Designing a nanobody against a bacterial AP2/ERF domain protein

The target was an AP2/ERF domain-containing protein from a Verrucomicrobiales bacterium, possibly just one domain of it. The site lay mainly on its strands, with a little help from a helix.

The target sequence was: MAAKKKKVTKRPASMRGISRIDQEEKNNHGWFVRLMRDGERYNAFFADKKNGGKGKALALAKKAYAEMVREHERKVAKKKR

The starting nanobody was: QVQLAETGGGLVQPGGARTLSCAASESIANALFMGWYRQAPGKPRELVAEINDDGITEYGDSLKGRFTISRDNAANTVNLQMNNLAPEDTALYYCNALFIDGGRIKDYWGQGTQVTVSS

Computed backbone of the complex, before any changes:
């Protein structure tokens, strides 16, 4: 039996581009948001404490991902013109 | 404040190989992503390769197979192996690291190291 490579993580669509961050030594707890598209990169971080808790920070992260997509689409549209 | 220092640039002949190295002033274990970008004159900066904290890699278009990014935890460096170099690979190559610092995303860039592919 061959050892399986296991770094592929499947996500529901509602969690696209969103990763949980828990860096204990640095006390960083929150949601990291990333879009990489057409050579452009968009990143954001929503700390639990600063945003009223884990659930509220996640809600902000989801909104941010949607805005990254819209921002990128606007950028692509300008380039076509 | 994270400082990044690139080494390994220089002149190389077509078909040649080269390894770039990026030393970080903070443990690379704390970086969410580390990567390499490049910029040729008159062109936008573009992704060459990146590696996240889980070891997942991504490469720029048509660079996979020729270029390999890796972490060296003992040296606290992120390395880019470049093979079969061509004149279109001539560019200033930048190390990039993405950290969370003070609850905020921080993008750090090195000064860049020039790779020039010519006979």
């Amino acid at each position: 039996m061959a050892a399986k490579k296991k770094k592929v993580t499947k996500r529901p669509a509602s969690m696209r581009g969103i990763s949980r961050i828990d860096q204990e030594e640095k006390n960083n707890h929150g949601w990291f948001v990333r879009l990489m598209r057409d050579g452009e990169r968009y990143n954001a971080f929503f700390a639990d404490k600063k945003n009223g808790g884990k659930g509220k920070a996640l809600a902000l992260a989801k909104k941010a991902y949607a805005e990254m997509v819209r921002e990128h689409e606007r950028k692509v549209a300008k380039k076509k013109r | 404040q994270v400082q990044l220092a690139e080494t390994g640039g220089g002149l190389v002949q077509p078909g040649g190989a080269r390894t770039l190295s990026c030393a970080a002033s903070e443990s690379i274990a704390n970086a969410l992503f580390m990567g390499w970008y490049r910029q040729a004159p008159g062109k936008p900066r573009e992704l060459v390769a990146e590696i996240n904290d889980d070891g997942i890699t991504e490469y720029g278009d048509s660079l996979k197979g020729r270029f390999t990014i890796s972490r060296d935890n003992a040296a606290n460096t992120v390395n880019l192996q470049m093979n079969n170099l061509a004149p279109e690979d001539t560019a200033l190559y930048y190390c990039n690291a993405l950290f969370i610092d003070g609850g905020r995303i921080k993008d750090y860039w090195g000064q860049g190291t020039q790779v020039t592919v010519s006979s």

Numbering runs sequentially along each chain, without an antibody scheme. All structures and changes in binding here came from computation, and none from measurement.

At the start, the nanobody's Leu32, Phe33, Leu98 and Ile105 gathered around the target's Phe32, while its Glu26, Glu50 and Asp107 formed salt bridges with the target's Lys26, Arg34 and Arg41, respectively. Each round made replacements in the best design so far and was compared with it.

We began with Gly103Val/Asp107Asn in CDR3, and predicted affinity fell sharply. Gly103 had only grazed the target's Asn28, Phe45 and Lys50, while Asp107 had paired with its Arg41. Valine restricts a backbone that glycine leaves flexible, and asparagine has no charge. Either could have mattered, but no reliable complex emerged to tell us which.

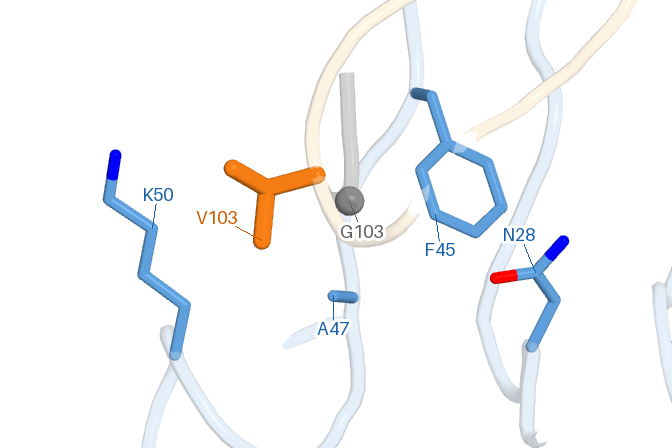
Gly103Val near the target's Asn28, Phe45 and Lys50, with the old side chain gray, the new one orange and target residues blue. Dashes in these pictures mark polar contacts in a single prediction; the description keeps to bonds found in a majority of the models.

Round two tried Glu26Asp/Asn30Lys in CDR1, and computed binding went down. The shorter Asp26 lost the bridge to the target's Lys26. Lys30 kept a backbone hydrogen bond to the target's Gln23 but no longer rested against Lys26, perhaps because their charges repelled. The framework's Tyr37 also stopped packing against the target's Arg41.

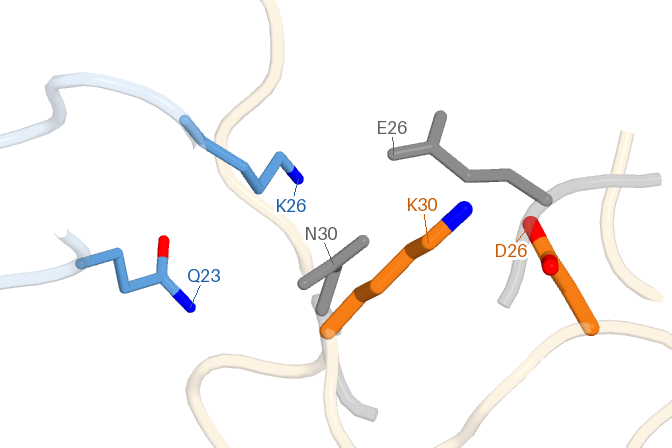
Glu26Asp/Asn30Lys beside the target's Gln23 and Lys26.

Leu98Arg/Ile100Phe, in CDR3, was predicted to be severely damaging. Leu98 had lain against the target's Phe32, and Ile100 against its Asn28 and Phe45. The variant could not be placed with confidence, so we could only suspect that a positive charge and a bulky ring fitted this largely nonpolar patch poorly.

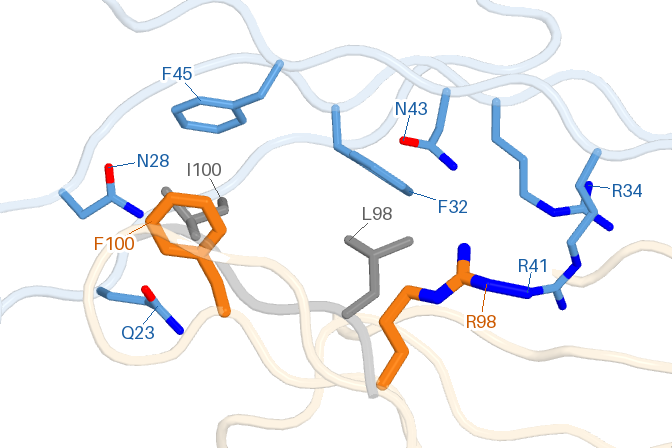
Leu98Arg/Ile100Phe with the target's Asn28, Phe32 and Phe45.

With Asp54Gln/Gly103Glu, predicted affinity fell. Position 54, in CDR2, had no lasting contact before or after. Glu103 gained packing and a salt bridge with the target's Lys50, while the nanobody's Tyr37 lost its packing on the target's Arg41. A new charge pair did not guarantee a better design.

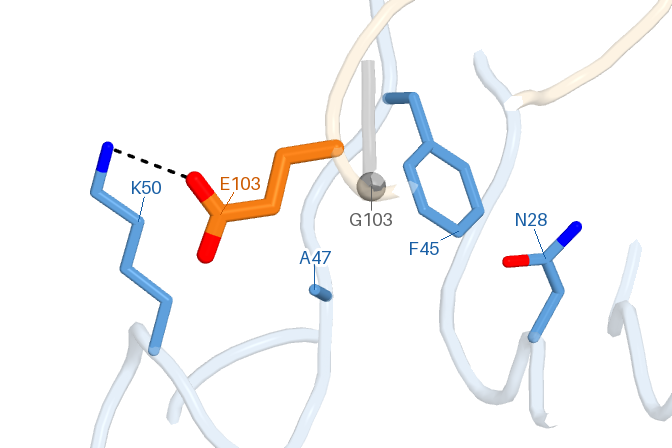
Gly103Glu near the target's Phe45 and Lys50.

Round five brought Ile105Met/Asp107Ile, and computed binding dropped steeply. Ile105, in CDR3, had covered the target's Phe32, Ala44 and Phe45. Methionine is hydrophobic too, though more flexible, whereas isoleucine at 107 cannot pair with the target's Arg41. That missing charge was a plausible cause, although there was no trustworthy structure to check.

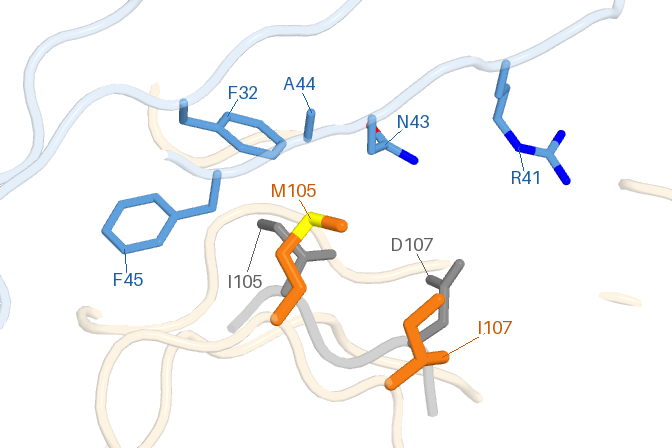
Ile105Met/Asp107Ile with the target's Phe32, Arg41 and Phe45.

Next came Ala29Lys/Asn30Tyr in CDR1, and predicted affinity rose. Ala29 had made no steady contact, but Lys29 formed a salt bridge with the target's Glu25. Tyr30 kept the backbone bond to the target's Gln23, spread across Gln23, Glu25 and Lys26, and hydrogen-bonded to Glu25. A complementary charge and a broad ring with a polar tip both seemed suited to this helical edge, though their contributions could not be separated. This became the best design so far.

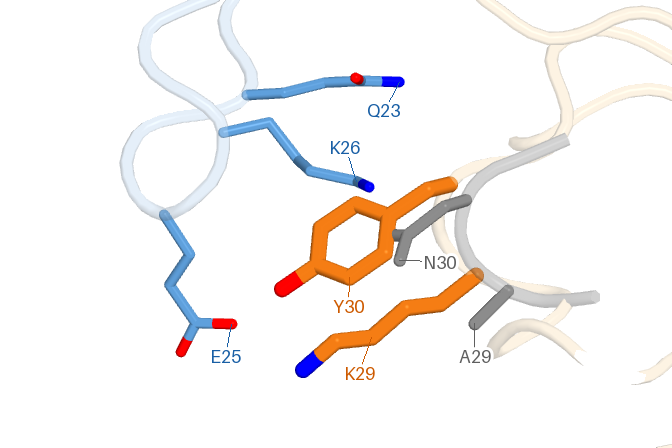
Ala29Lys/Asn30Tyr beside the target's Gln23, Glu25 and Lys26.

Leu32Glu/Asp53Glu sent computed binding far down. The nanobody's Leu32 had nestled against the target's Ile21 and Phe32, but glutamate only skimmed Ile21 and Gln23. Position 53, in CDR2, lost its faint touch on the target's Ile21. The nanobody shifted, gaining some CDR3 contacts but losing its bridge to the target's Lys26 and Tyr30's hold on the target's Gln23. A charge on a hydrophobic surface was the likely trouble.

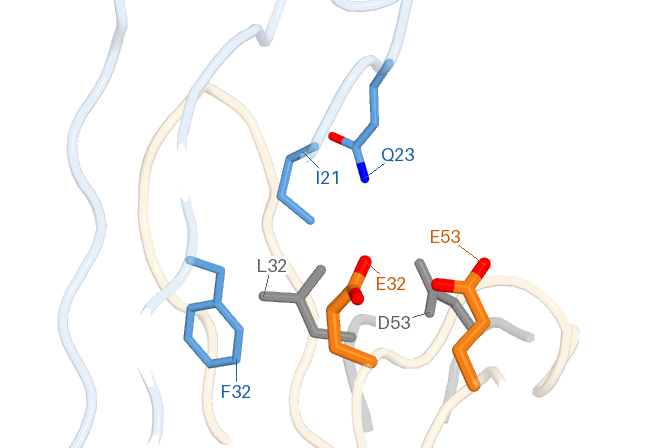
Leu32Glu/Asp53Glu near the target's Ile21, Gln23 and Phe32.

In round eight, Lys29Asn/Tyr30Arg was predicted to be highly damaging. Asn29 gave up the bridge to the target's Glu25, and Arg30 retained only packing against the target's Lys26, a like charge. The binding position moved as well. The result supported the value of the lysine and tyrosine as a pair.

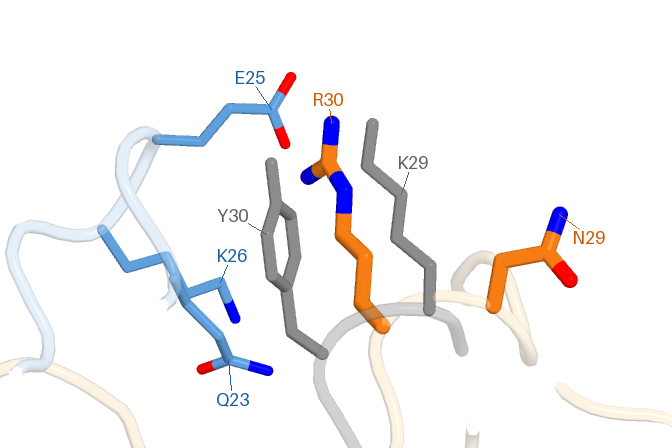
Lys29Asn/Tyr30Arg with the target's Gln23, Glu25 and Lys26.

Predicted affinity fell with Phe33Arg/Ile100Val. Arg33, in CDR1, still lay against the target's Phe32 and Arg34, but put a positive charge close to that arginine. Val100 preserved the packing on the target's Asn28 and Phe45 and added a backbone bond to Asn28. The nanobody shifted, and its Glu58 bridged to the target's Arg34, yet repulsion may have outweighed such gains.

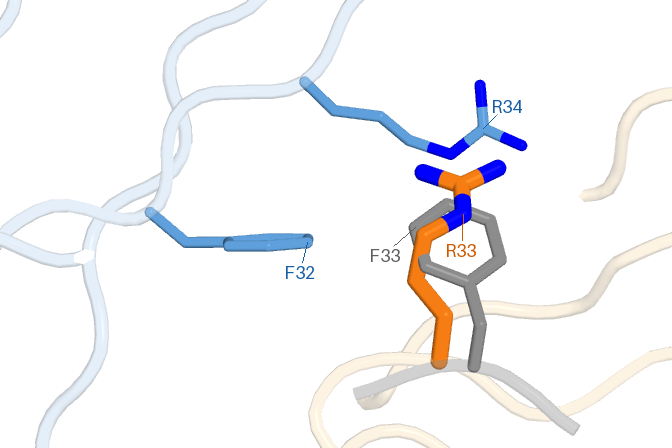
Phe33Arg beside the target's Phe32 and Arg34.

Round ten combined Leu32Glu/Ile100Tyr, and computed binding went down heavily. No dependable complex was obtained. The acid again displaced the leucine facing the target's Ile21 and Phe32, while tyrosine may have been too large for the space by its Asn28 and Phe45.

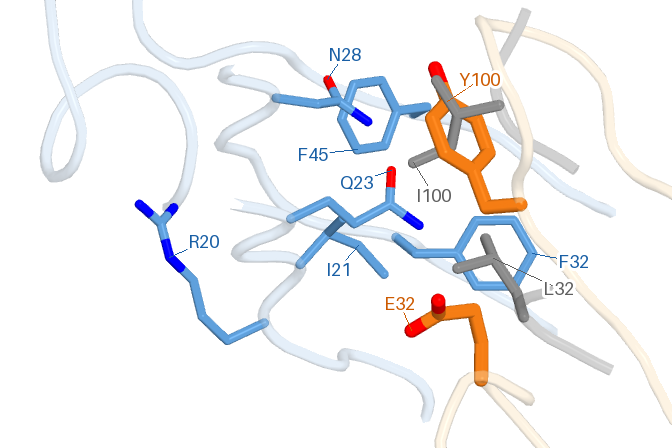
Leu32Glu/Ile100Tyr with the target's Ile21, Asn28, Phe32 and Phe45.

For Ile100Thr/Gly102Leu, the fall in predicted affinity was large. Thr100 hydrogen-bonded to the target's Asn28 but gave up isoleucine's packing there and on Phe45. Leu102 merely brushed the target's Lys50, where glycine had made no steady contact, and the nanobody's Glu26 lost its salt bridge. The polar bond was probably a poor exchange for hydrophobic cover, though losing the loop's glycine may also have hurt.

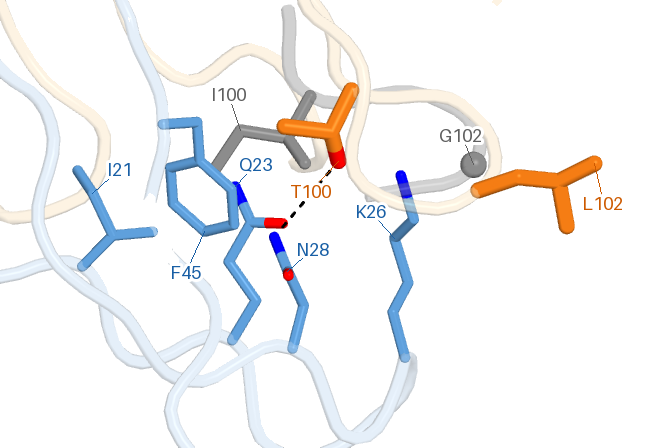
Ile100Thr/Gly102Leu near the target's Asn28 and Phe45.

Ile105Ser/Asp107Gln was predicted to be damaging. The small, polar serine hardly reached the target's Phe32, Ala44 and Phe45, which isoleucine had covered along with Asn43. Gln107 reduced the salt bridge with the target's Arg41 to a hydrogen bond. Both changes plausibly loosened CDR3's grip.

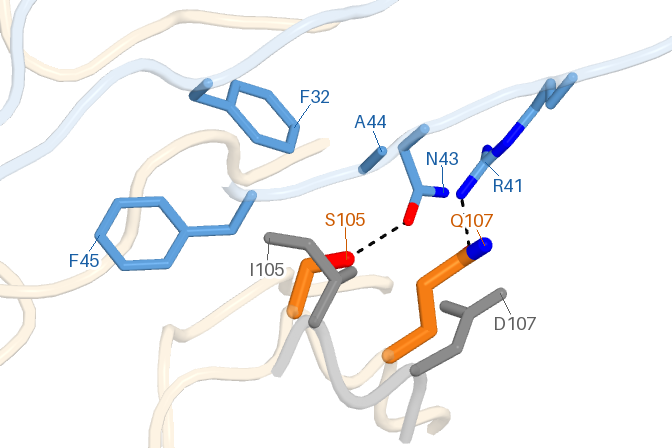
Ile105Ser/Asp107Gln with the target's Phe32, Arg41 and Phe45.

With Glu50Lys/Leu98Phe, computed binding plunged. Glu50, in CDR2, had paired with the target's Arg34. The nanobody now bound differently, its new lysine hydrogen-bonding to the target's Asn28 and the backbone of Lys26 and Asn27. Phe98 lay against the target's Gln23, whereas leucine had lightly touched its Phe32 and nearby residues. Reversing the charge facing Arg34 may have driven the rearrangement.

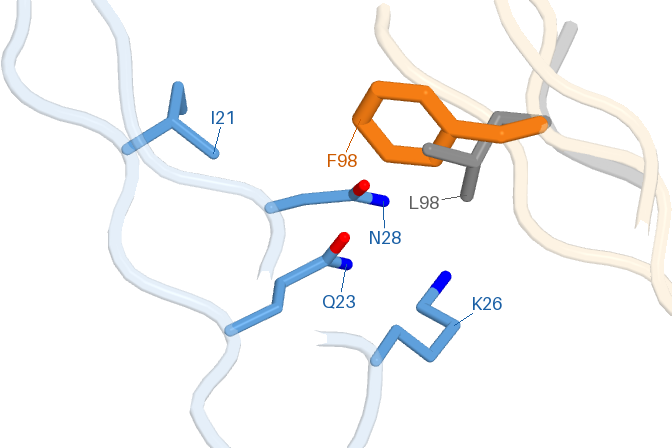
Leu98Phe with the target's Gln23, Lys26 and Asn28, the old binder laid onto the new pose.

Round fourteen introduced Phe33Tyr/Ile105Pro, which was predicted to be advantageous. Tyr33 packed against the target's Phe32 and Arg34 as phenylalanine had, and Pro105 kept isoleucine's contacts with the target's Phe32, Asn43, Ala44 and Phe45. The nanobody's Leu98 also settled onto the target's Phe32. Such similar contacts explained little, though proline may have stiffened CDR3 in a useful shape. Both replacements were carried into the best design so far.

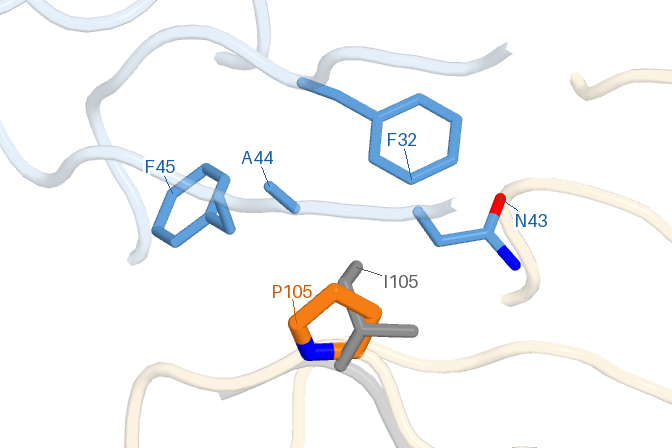
Ile105Pro against the target's Phe32, Asn43, Ala44 and Phe45.

Predicted affinity fell a long way with Tyr30Phe/Ile100Gly. Phe30 kept tyrosine's packing and backbone bond but, lacking the hydroxyl, lost the hydrogen bond to the target's Glu25. Gly100 made a backbone bond to the target's Asn28 but had no side chain to cover it or Phe45. The nanobody shifted, and either loss could have contributed.

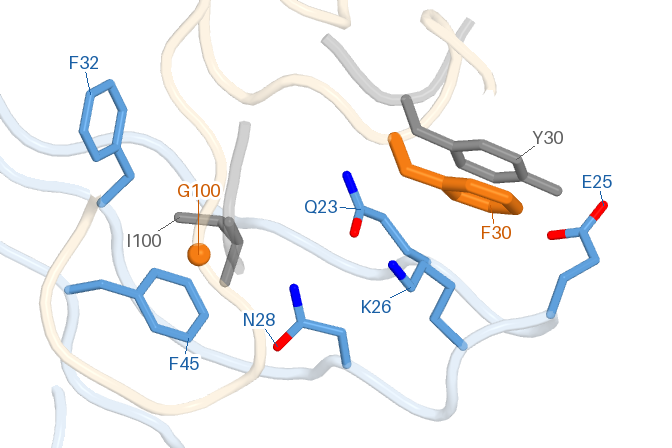
Tyr30Phe/Ile100Gly with the target's Glu25, Asn28 and Phe45.

Glu26Asp/Tyr33Gly was predicted to be tolerated, with binding about unchanged. This time Asp26 held the bridge to the target's Lys26. Gly33 lost the ring's contacts, and the nanobody's Asn96 lost its hydrogen bond to the target's Arg41. However, the nanobody's Asn52 packed on the target's Arg34 and its Asp54 bridged to the target's Arg11, perhaps compensating. With no clear gain, the pair was not kept.

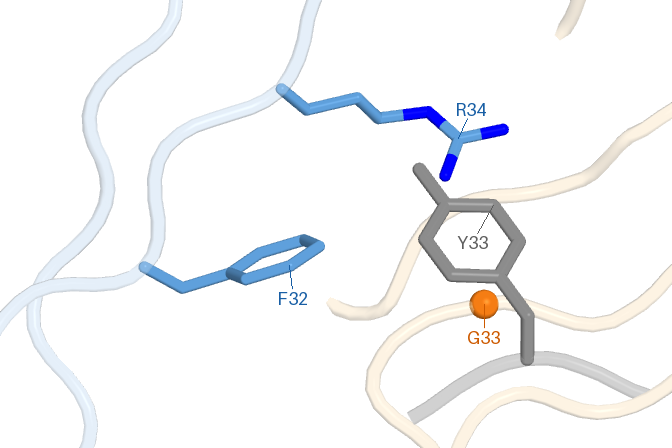
Tyr33Gly beside the target's Phe32 and Arg34.

Tyr30Arg/Leu98Tyr drove computed binding sharply down, and no credible complex was found. Arginine removed the ring spanning the target's Gln23, Glu25 and Lys26, while tyrosine may have crowded the spot where Leu98 met the target's Phe32 and Asn43.

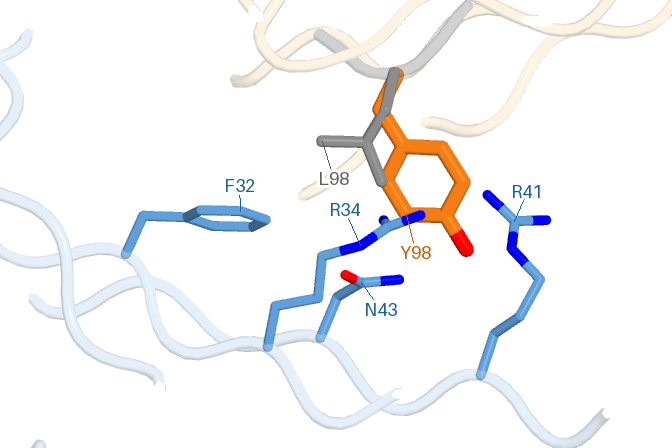
Leu98Tyr with the target's Phe32 and Asn43, the variant laid onto the earlier design's pose.

The best design overall came from round fourteen and carried Ala29Lys/Asn30Tyr/Phe33Tyr/Ile105Pro. Its predicted binding was far better than the starting nanobody's, and its interface was modelled with confidence.

Its sequence was: QVQLAETGGGLVQPGGARTLSCAASESIKYALYMGWYRQAPGKPRELVAEINDDGITEYGDSLKGRFTISRDNAANTVNLQMNNLAPEDTALYYCNALFIDGGRPKDYWGQGTQVTVSS

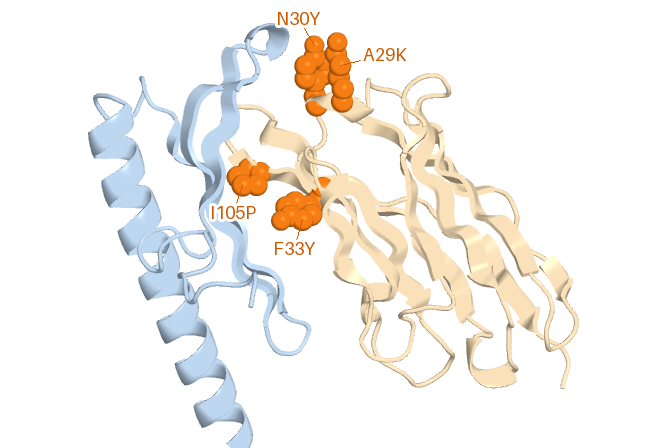
The whole final complex, with the target pale blue, the nanobody pale orange and the side chains that differ from the start as orange spheres.

So what did this target want? Replacements always came in pairs, so each preference is an inference. The predictions favored compact nonpolar side chains over the target's Ile21, Phe32 and Phe45, supplied by the nanobody's Leu32, Leu98, Ile100 and Pro105. Around that core they favored complementary charges: acids at nanobody positions 26, 50 and 107 for the target's Lys26, Arg34 and Arg41, with the nanobody's Tyr37 and Asn96 also holding Arg41. At the target's Glu25, they favored the nanobody's Lys29 together with Tyr30. Tyrosine suited nanobody position 33, although its ring proved dispensable in one variant.

The predictions argued against an acid at nanobody position 32, positive charges at 30, 33, 50 or 98, and removing the charge at 107. They also disfavored larger rings at 98 or 100, tiny or polar side chains at 100 or 105, and replacing the glycines at 102 and 103.